Q: The target is the Bacillus swarming motility protein SwrAA, or possibly one domain of it: MSKRASALRKERFEDLFHQFKAVDQESNLSNTKIFIGIQQFCLYIANYTSIKEISSIDEQTVEEFFSYLIKEQKRLGVNLTDIKRTILAIQDFTNISSMNYLFDFSLNNTSLWTNLQSSSRF

The starting minibinder is: MSREEKKEKAKRAYRKARRRYRRAKRRGRVSKRDEVLAQFYRQAYQFYDDGDYDKGEFLMEYLEDFLENN

The predicted pose of the binder on its target:
């Protein structure tokens, strides 16, 4: 029978994550925190975008993912350190320009960071 | 299986993964498996609790495959 939505998302997720594995020359995915972060990104892509290839990931995609993580931080059980680690890892796997401006906690970014907090997971 | 039954299954899986993670953390020996299960069963349950059964089902299937291979 048709299990279209969930089966298609699973296939897209697996295909994209395989592409990350294929370009992981430094074995970064052996680090559990990076592994989880990249899987979070692949889940986001499969759930909320039509992107199918690592080469189609651009700065806007990563900015939107960052915003998603900040907005859903409590529900996802991720802290600021996890978010930063994940964004930096995505930059290492792709040819996107530096996104360090996302991590500026200055007064000019106060609204972006007002809900940020470290949380104990589980 | 009904949607409510799938939600309860996800809730039980999340609680089990959370207990194992907390035990492993107290012992100072958190495995990759412990972290993955705790993180993503939490998300799966949240999707079901939000009524997004397609996303919840996808994530539960992934985690079952992850368990078989790890």
């Amino acid at each position: 029978m048709s299990k279209r939505a969930s089966a298609l998302r699973k296939e897209r997720f697996e295909d994209l994550f395989h592409q990350f594995k294929a370009v992981d020359q430094e074995s970064n995915l052996s680090n559990t925190k990076i592994f989880i972060g990249i899987q979070q990104f692949c889940l986001y892509i499969a759930n909320y975008t039509s992107i199918k290839e690592i080469s189609s990931i651009d700065e806007q995609t990563v900015e939107e993912f960052f915003s998603y993580l900040i907005k859903e931080q409590k529900r996802l059980g991720v802290n600021l350190t996890d978010i930063k680690r994940t964004i930096l890892a995505i930059q290492d796997f792709t040819n996107i320009s530096s996104m360090n401006y996302l991590f500026d906690f200055s007064l000019n970014n106060t609204s972006l960071w007002t809900n940020l907090q470290s949380s104990s997971r589980f | 299986m009904s949607r409510e039954e799938k939600k309860e299954k996800a809730k039980r899986a999340y609680r089990k993964a959370r207990r194992r993670y907390r035990r492993a953390k107290r012992r100072g020996r958190v495995s990759k498996r412990d972290e993955v299960l705790a993180q993503f069963y939490r998300q799966a349950y949240q999707f079901y609790d939000d009524g997004d059964y397609d996303k919840g089902e996808f994530l539960m299937e992934y985690l079952e495959d992850f368990l078989e291979n790890n």

Where do they meet?

A: Mainly along the binder's second and third helices, which cover a largely helical target surface. Its nonpolar residues include F13, F35, I36, L43 and L76, among charged ones such as R9, K10, K33 and R75. All structures and binding effects here are predictions from computer-generated interfaces, not measurements. Each trial modifies the incumbent, the best binder so far.

Q: The first trial is K32D/E35K/E61D. Binder K32 rests on target T32 and F35, binder E35 forms a salt bridge with target K33, and binder E61 touches target K10. Does this reduce the binder's hold?

A: Yes, the predicted hold is greatly reduced, and no reliable binding pose emerges. E35K would put a positive charge beside target K33, a plausible cause, though the three substitutions cannot be separated.

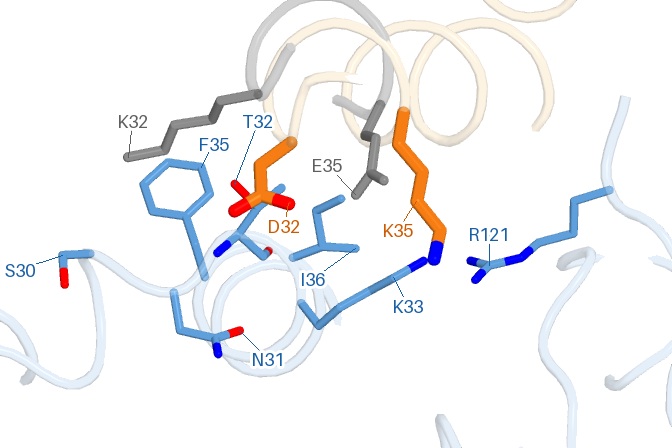
E35K and K32D, overlaid on the earlier pose near target T32, K33 and F35, with old side chains gray, new ones orange and target residues blue. These views use one predicted model apiece and draw its polar contacts as dashes; some don't hold up in repeat predictions, and the text doesn't count them.

Q: Binder Q43 hydrogen-bonds to target Q40 and touches L76, binder F47 grazes target N47 and Y48, and binder D65 pairs with target K10. How would you classify Q43T/F47I/D65F?

A: Strongly affinity-reducing, by prediction, with no dependable pose. Threonine may fall short of glutamine's partner, and phenylalanine cannot form a salt bridge.

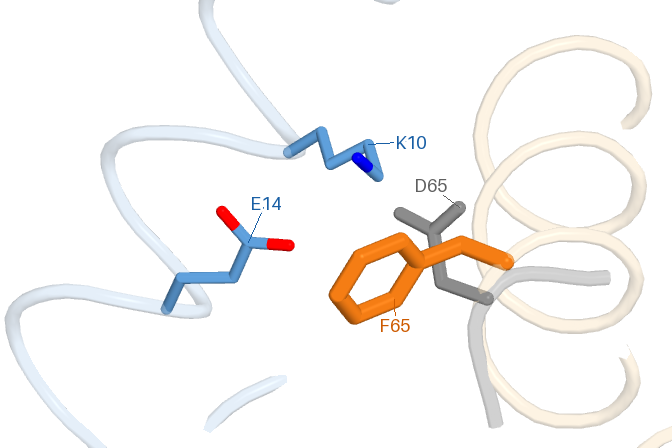
D65F, overlaid on the earlier pose beside target K10 and E14.

Q: Binder E57 lies against target S6. What does E57A do to the strength of the complex?

A: It weakens the modelled complex. Alanine makes no lasting target contact, and binder R42 loses its hydrogen bond to the backbone of target R75. That distant loss suggests a small shift of the whole binder.

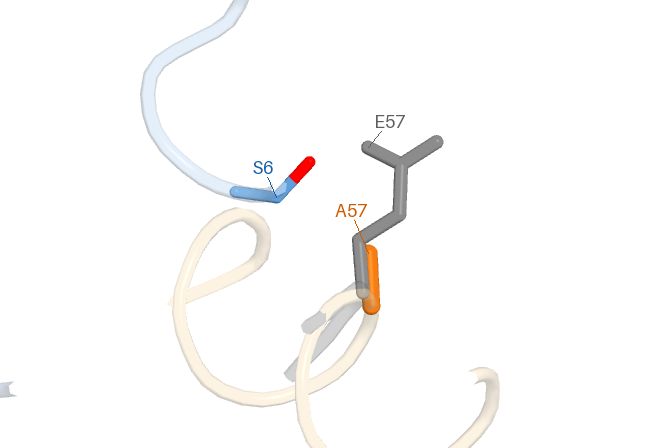
E57A beside target S6.

Q: Binder Y21 touches target F122, binder Q39 hydrogen-bonds to the backbone of target L76, and F47 is marginal. What is the expected affinity change for Y21F/Q39G/F47D?

A: A large decrease, with the binder's placement uncertain. Glycine removes the bonding side chain and tends to destabilize helices, but the other substitutions may contribute.

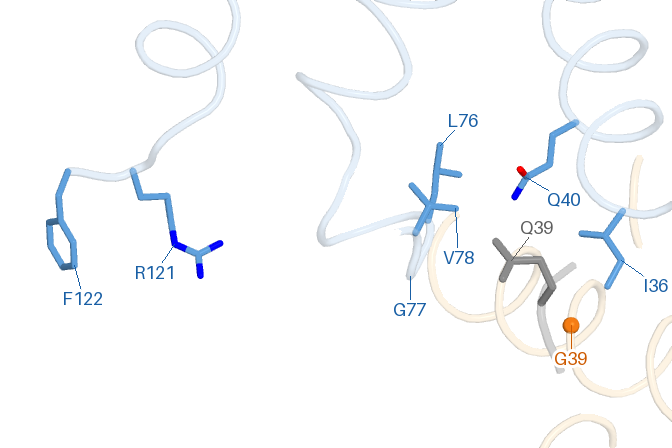
Q39G near target I36, Q40 and L76.

Q: Binder F40 nestles among target I36, Q39, Q40 and L43. Does F40Y loosen the hold?

A: Yes, the computed hold is far looser, and no convincing pose remains. Tyrosine adds only a hydroxyl, so this spot probably lacks either room or a hydrogen-bond partner for it.

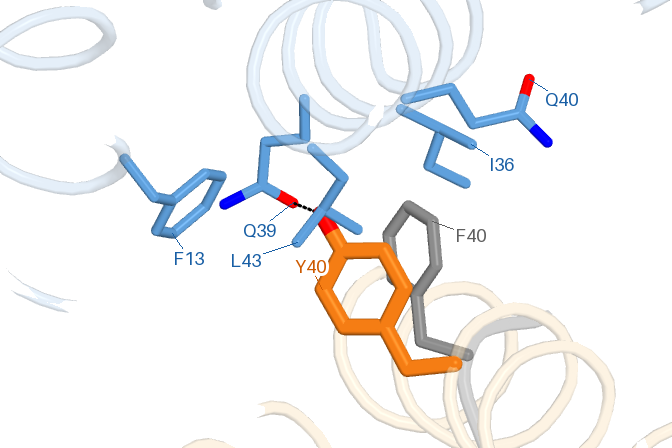
F40Y among target I36, Q39, Q40 and L43.

Q: Binder K32 lies on target T32 and F35. How would you classify K32R?

A: Affinity-enhancing in the prediction, and it becomes the incumbent. Arginine keeps both contacts and adds hydrogen bonds to target T32 and the backbone of L29 and S30. Its longer side chain, tipped with several donors, probably reaches acceptors that lysine misses.

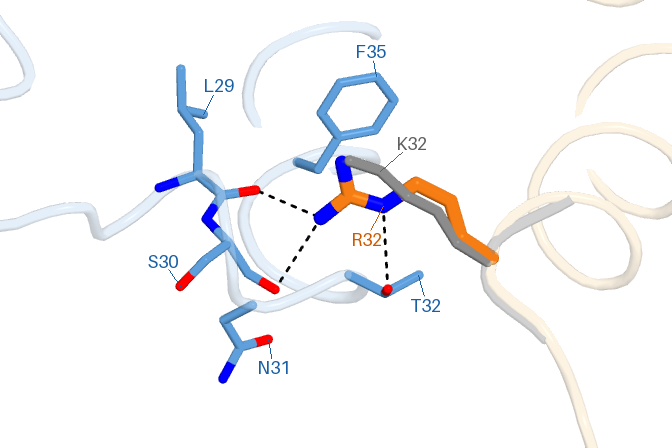
K32R beside target L29, S30, T32 and F35.

Q: Binder R32 makes those bonds, F40 sits against target I36 and L43, and binder D54 skims target A5, S6 and R9. What does R32L/F40L/D54E do to the complex?

A: It is predicted to weaken it greatly, leaving no trustworthy pose. Leucine cannot replace arginine's hydrogen bonds and fills less space than phenylalanine; either could matter.

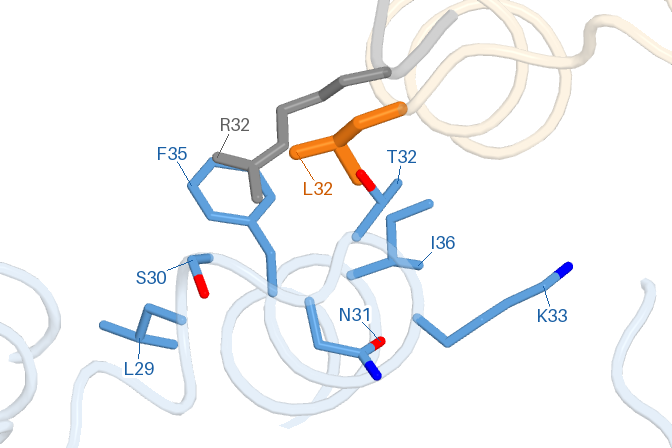
R32L, overlaid on the earlier pose near target L29, S30, T32 and F35.

Q: Binder Y62 leans on target F13 and hydrogen-bonds to target Q39. What affinity change is expected for Y62I?

A: A large decrease. The binder adopts a different pose, with I62 against target K84, F105, S106, L107 and W113. Short, branched isoleucine has neither ring nor hydroxyl, and presumably fits the original site poorly.

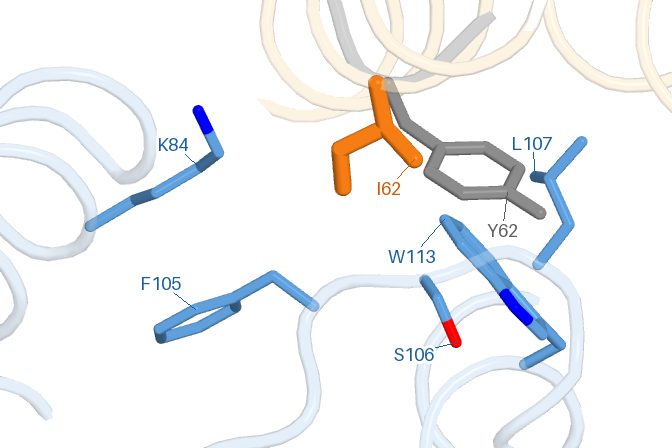
Y62I near target K84, F105, L107 and W113, with the old binder overlaid on the variant's pose.

Q: Binder E35 touches target T32 and pairs with K33. Does E35Y reduce the hold?

A: Yes, sharply in the model, which finds no reliable pose. A bulky neutral ring replaces the salt bridge. Together with the first trial, this suggests that target K33 favors an acidic neighbor.

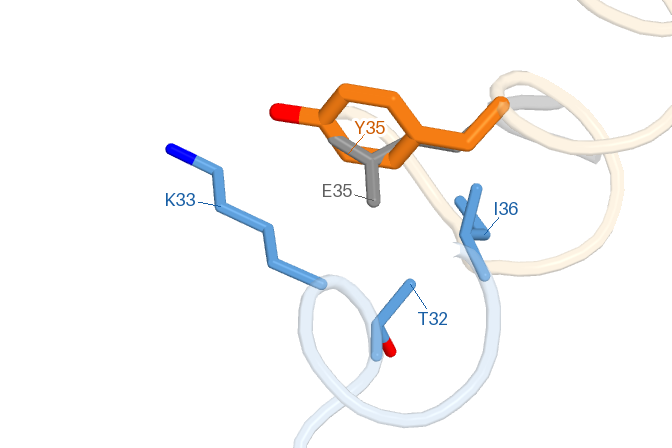
E35Y near target T32, K33 and I36.

Q: Binder V36 contacts target F35 and I36. Binder Q43 now bonds to both target Q40 and the L76 backbone. Binder F58 spans target S6, R9, K10, F13, L43, A46 and N47. How would you classify V36S/Q43E/F58A?

A: As strongly affinity-reducing in the calculation, with no settled pose. Two nonpolar contacts shrink or turn polar while a hydrogen-bond donor disappears, so no single cause can be assigned.

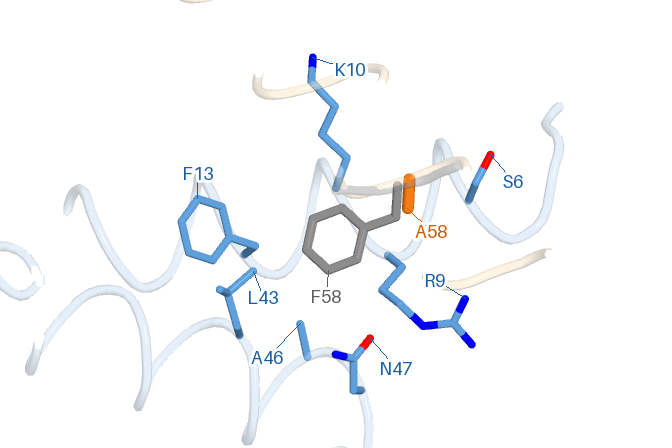
F58A, overlaid on the earlier pose among target R9, K10, F13, L43 and N47.

Q: Binder R32 bonds to the target backbone, F58 covers that broad patch, and D65 pairs with target K10. What does R32D/F58N/D65S do to the complex?

A: The predicted complex is much weaker and its geometry uncertain. Backbone bonds, aromatic packing and a salt bridge are probably all sacrificed together.

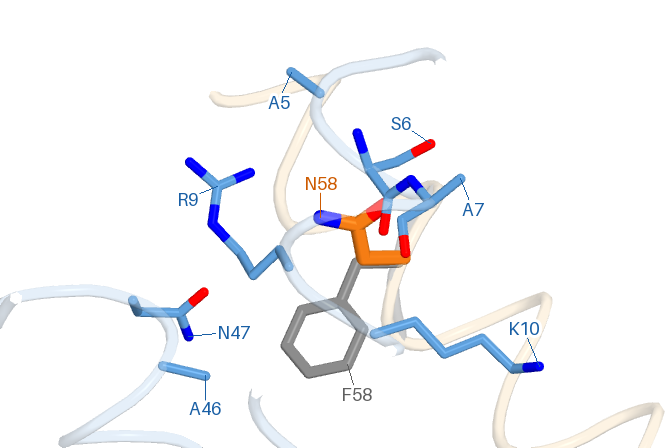
F58N, overlaid on the earlier pose near target S6, R9, K10 and N47.

Q: Binder R32 and V36 both touch target F35, while D54 only brushes the target near S6. What is the expected affinity change for R32W/V36I/D54W?

A: A large decrease, without a credible pose. Tryptophan cannot reproduce arginine's set of bonds, and the added bulk may crowd the interface.

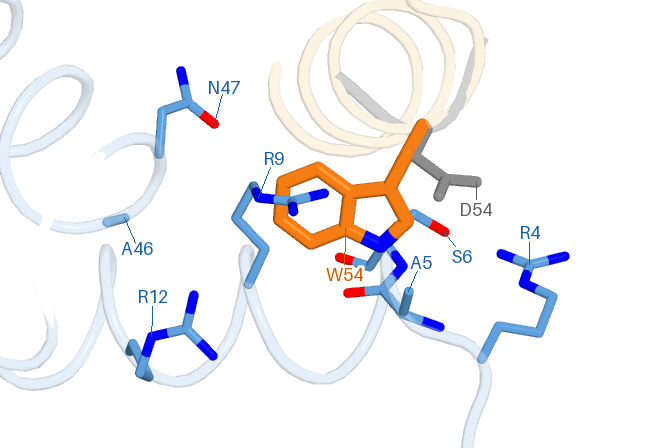
D54W, overlaid on the earlier pose near target A5, S6 and R9.

Q: Binder Q43 bonds to target Q40 and L76. Binder K55 touches target N47, Y48 and the like-charged R9, and E57 now just grazes target S6. Does Q43E/K55M/E57A reduce the hold?

A: Yes, the modelled hold drops steeply. E43 keeps the Q40 bond but loses the backbone one, as suits a side chain that cannot donate. M55 touches only target R9, and A57 nothing steadily. Binder D52 gains a salt bridge to R9, but binder F58 loses target S6, R9 and L43, which may outweigh it.

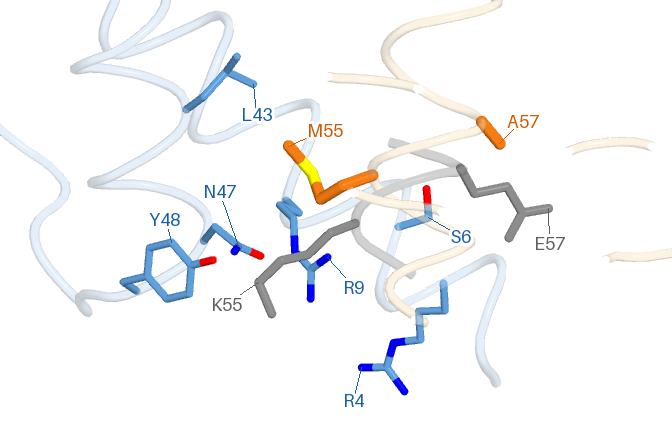
K55M and E57A near target S6, R9, N47 and Y48.

Q: Binder Q39 bonds to the target L76 backbone, F40 lies between target I36 and L43, and Y62 meets target F13 and Q39. How would you classify Q39S/F40L/Y62L?

A: Affinity-reducing by prediction, though less drastically. S39 bonds to target Q40 instead, L40 retains only target Q39, and L62 touches target K10 and F13. Smaller side chains seem to fit while covering less. In this combination, leucine at 62 fares better than isoleucine did alone.

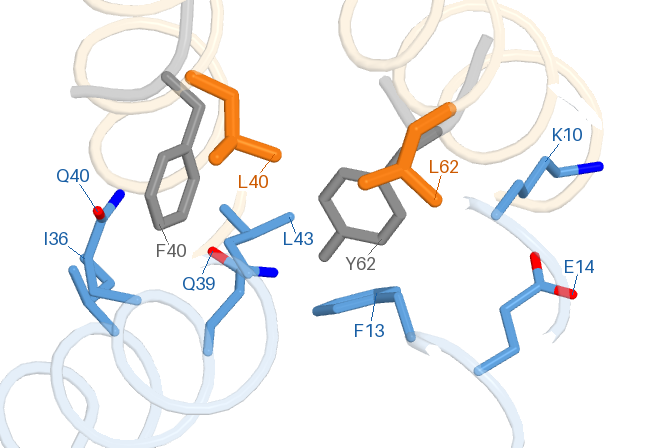
F40L and Y62L near target K10, F13, Q39 and L43.

Q: Binder Q43 touches target L76 and bonds to its backbone and to Q40. What does Q43I do to the complex?

A: It greatly weakens the computed complex. Isoleucine contacts target L43 and L76 but makes neither hydrogen bond, and binder F40 loses target L43. Nonpolar contact apparently cannot compensate for the lost bonds.

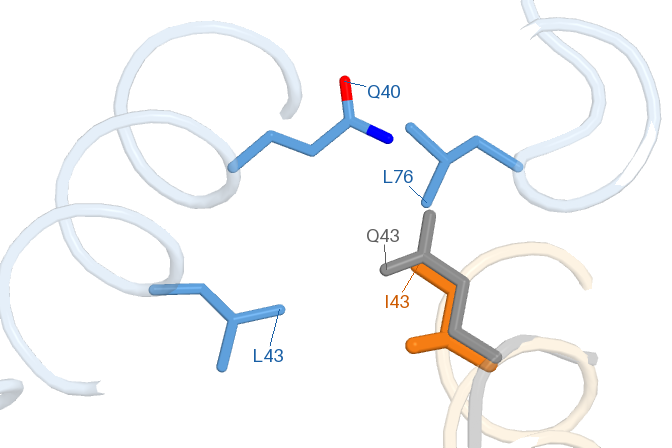
Q43I beside target Q40, L43 and L76.

Q: Binder R42 bonds to the backbone of target K74 and touches G77. Binder F47 skims target N47 and Y48, and F66 skims target F35. What affinity change is expected for R42M/F47L/F66I?

A: A large decrease, with no clear pose. Methionine cannot donate arginine's hydrogen bond, which may contribute; the faint contacts of the two rings explain little.

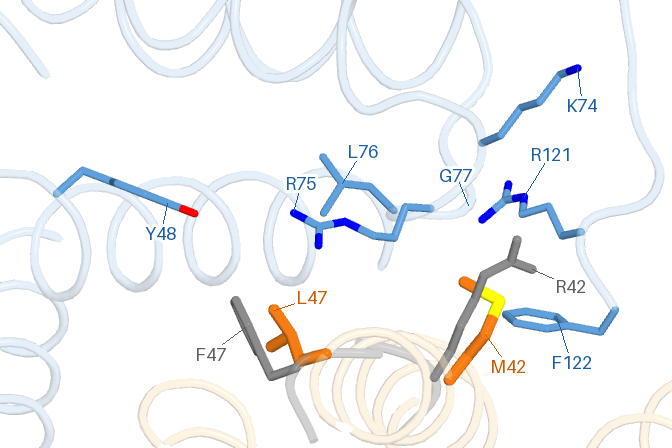
R42M and F47L near target Y48, K74, R75 and G77.

Q: Binder Q39 bonds to the target L76 backbone, K55 touches target R9, N47 and Y48, and L59 touches target L43. Does Q39K/K55L/L59I reduce the hold?

A: No, the predicted hold becomes firmer, making this the incumbent. K39 lies on target I36, bonds to the G77 backbone and forms a salt bridge with D82. L55 touches target N47, and I59 has no persistent target contact. Binder F47 and D52 engage target R75, while binder F58 loses target S6 and F13. The new charge pairs and relief of repulsion from target R9 plausibly help, but no substitution is isolated.

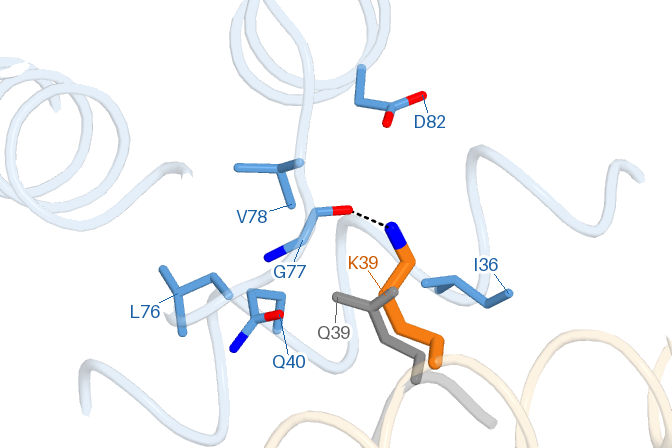
Q39K near target I36, G77 and D82.

Q: Which design is best overall?

A: The one carrying K32R/Q39K/K55L/L59I, predicted to bind far better than the start, with a confidently modelled interface: MSREEKKEKAKRAYRKARRRYRRAKRRGRVSRRDEVLAKFYRQAYQFYDDGDYDLGEFIMEYLEDFLENN

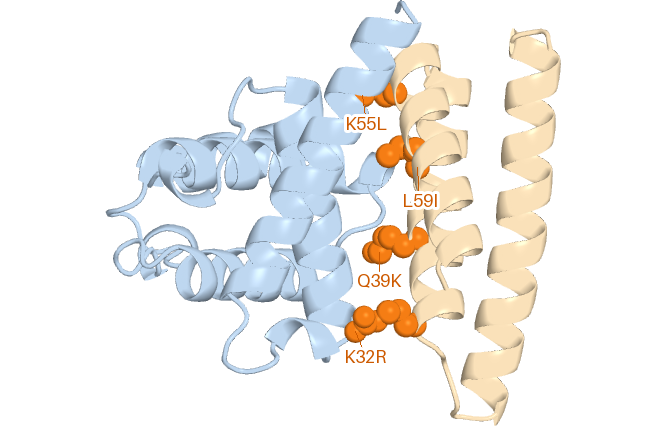
The final complex, with the target pale blue, the binder pale orange and side chains that differ from the start as orange spheres.

Q: What does this target want from a binder?

A: The predictions favor a nonpolar center ringed by well-placed polar groups. Binder V36 and F40 cover the target around I36, F58 lies between target R9 and L43, and Y62 meets target F13 and Q39. Single substitutions support F40 and Y62; the evidence for V36 and F58 comes from combinations.

Around that center, the models favor hydrogen-bond donors facing exposed target backbone: arginine at binder 32, glutamine at 43 and, less certainly, arginine at 42. Charges should be complementary, with binder E35 facing target K33, D65 facing K10, D50 and D52 facing R75, and K39 facing D82. Lysine at 39 and leucine at 55 are supported only together with I59.

The predictions argue against an added hydroxyl at binder 40, isoleucine at 43 or 62, losing the acid at 35, and trimming E57 to alanine.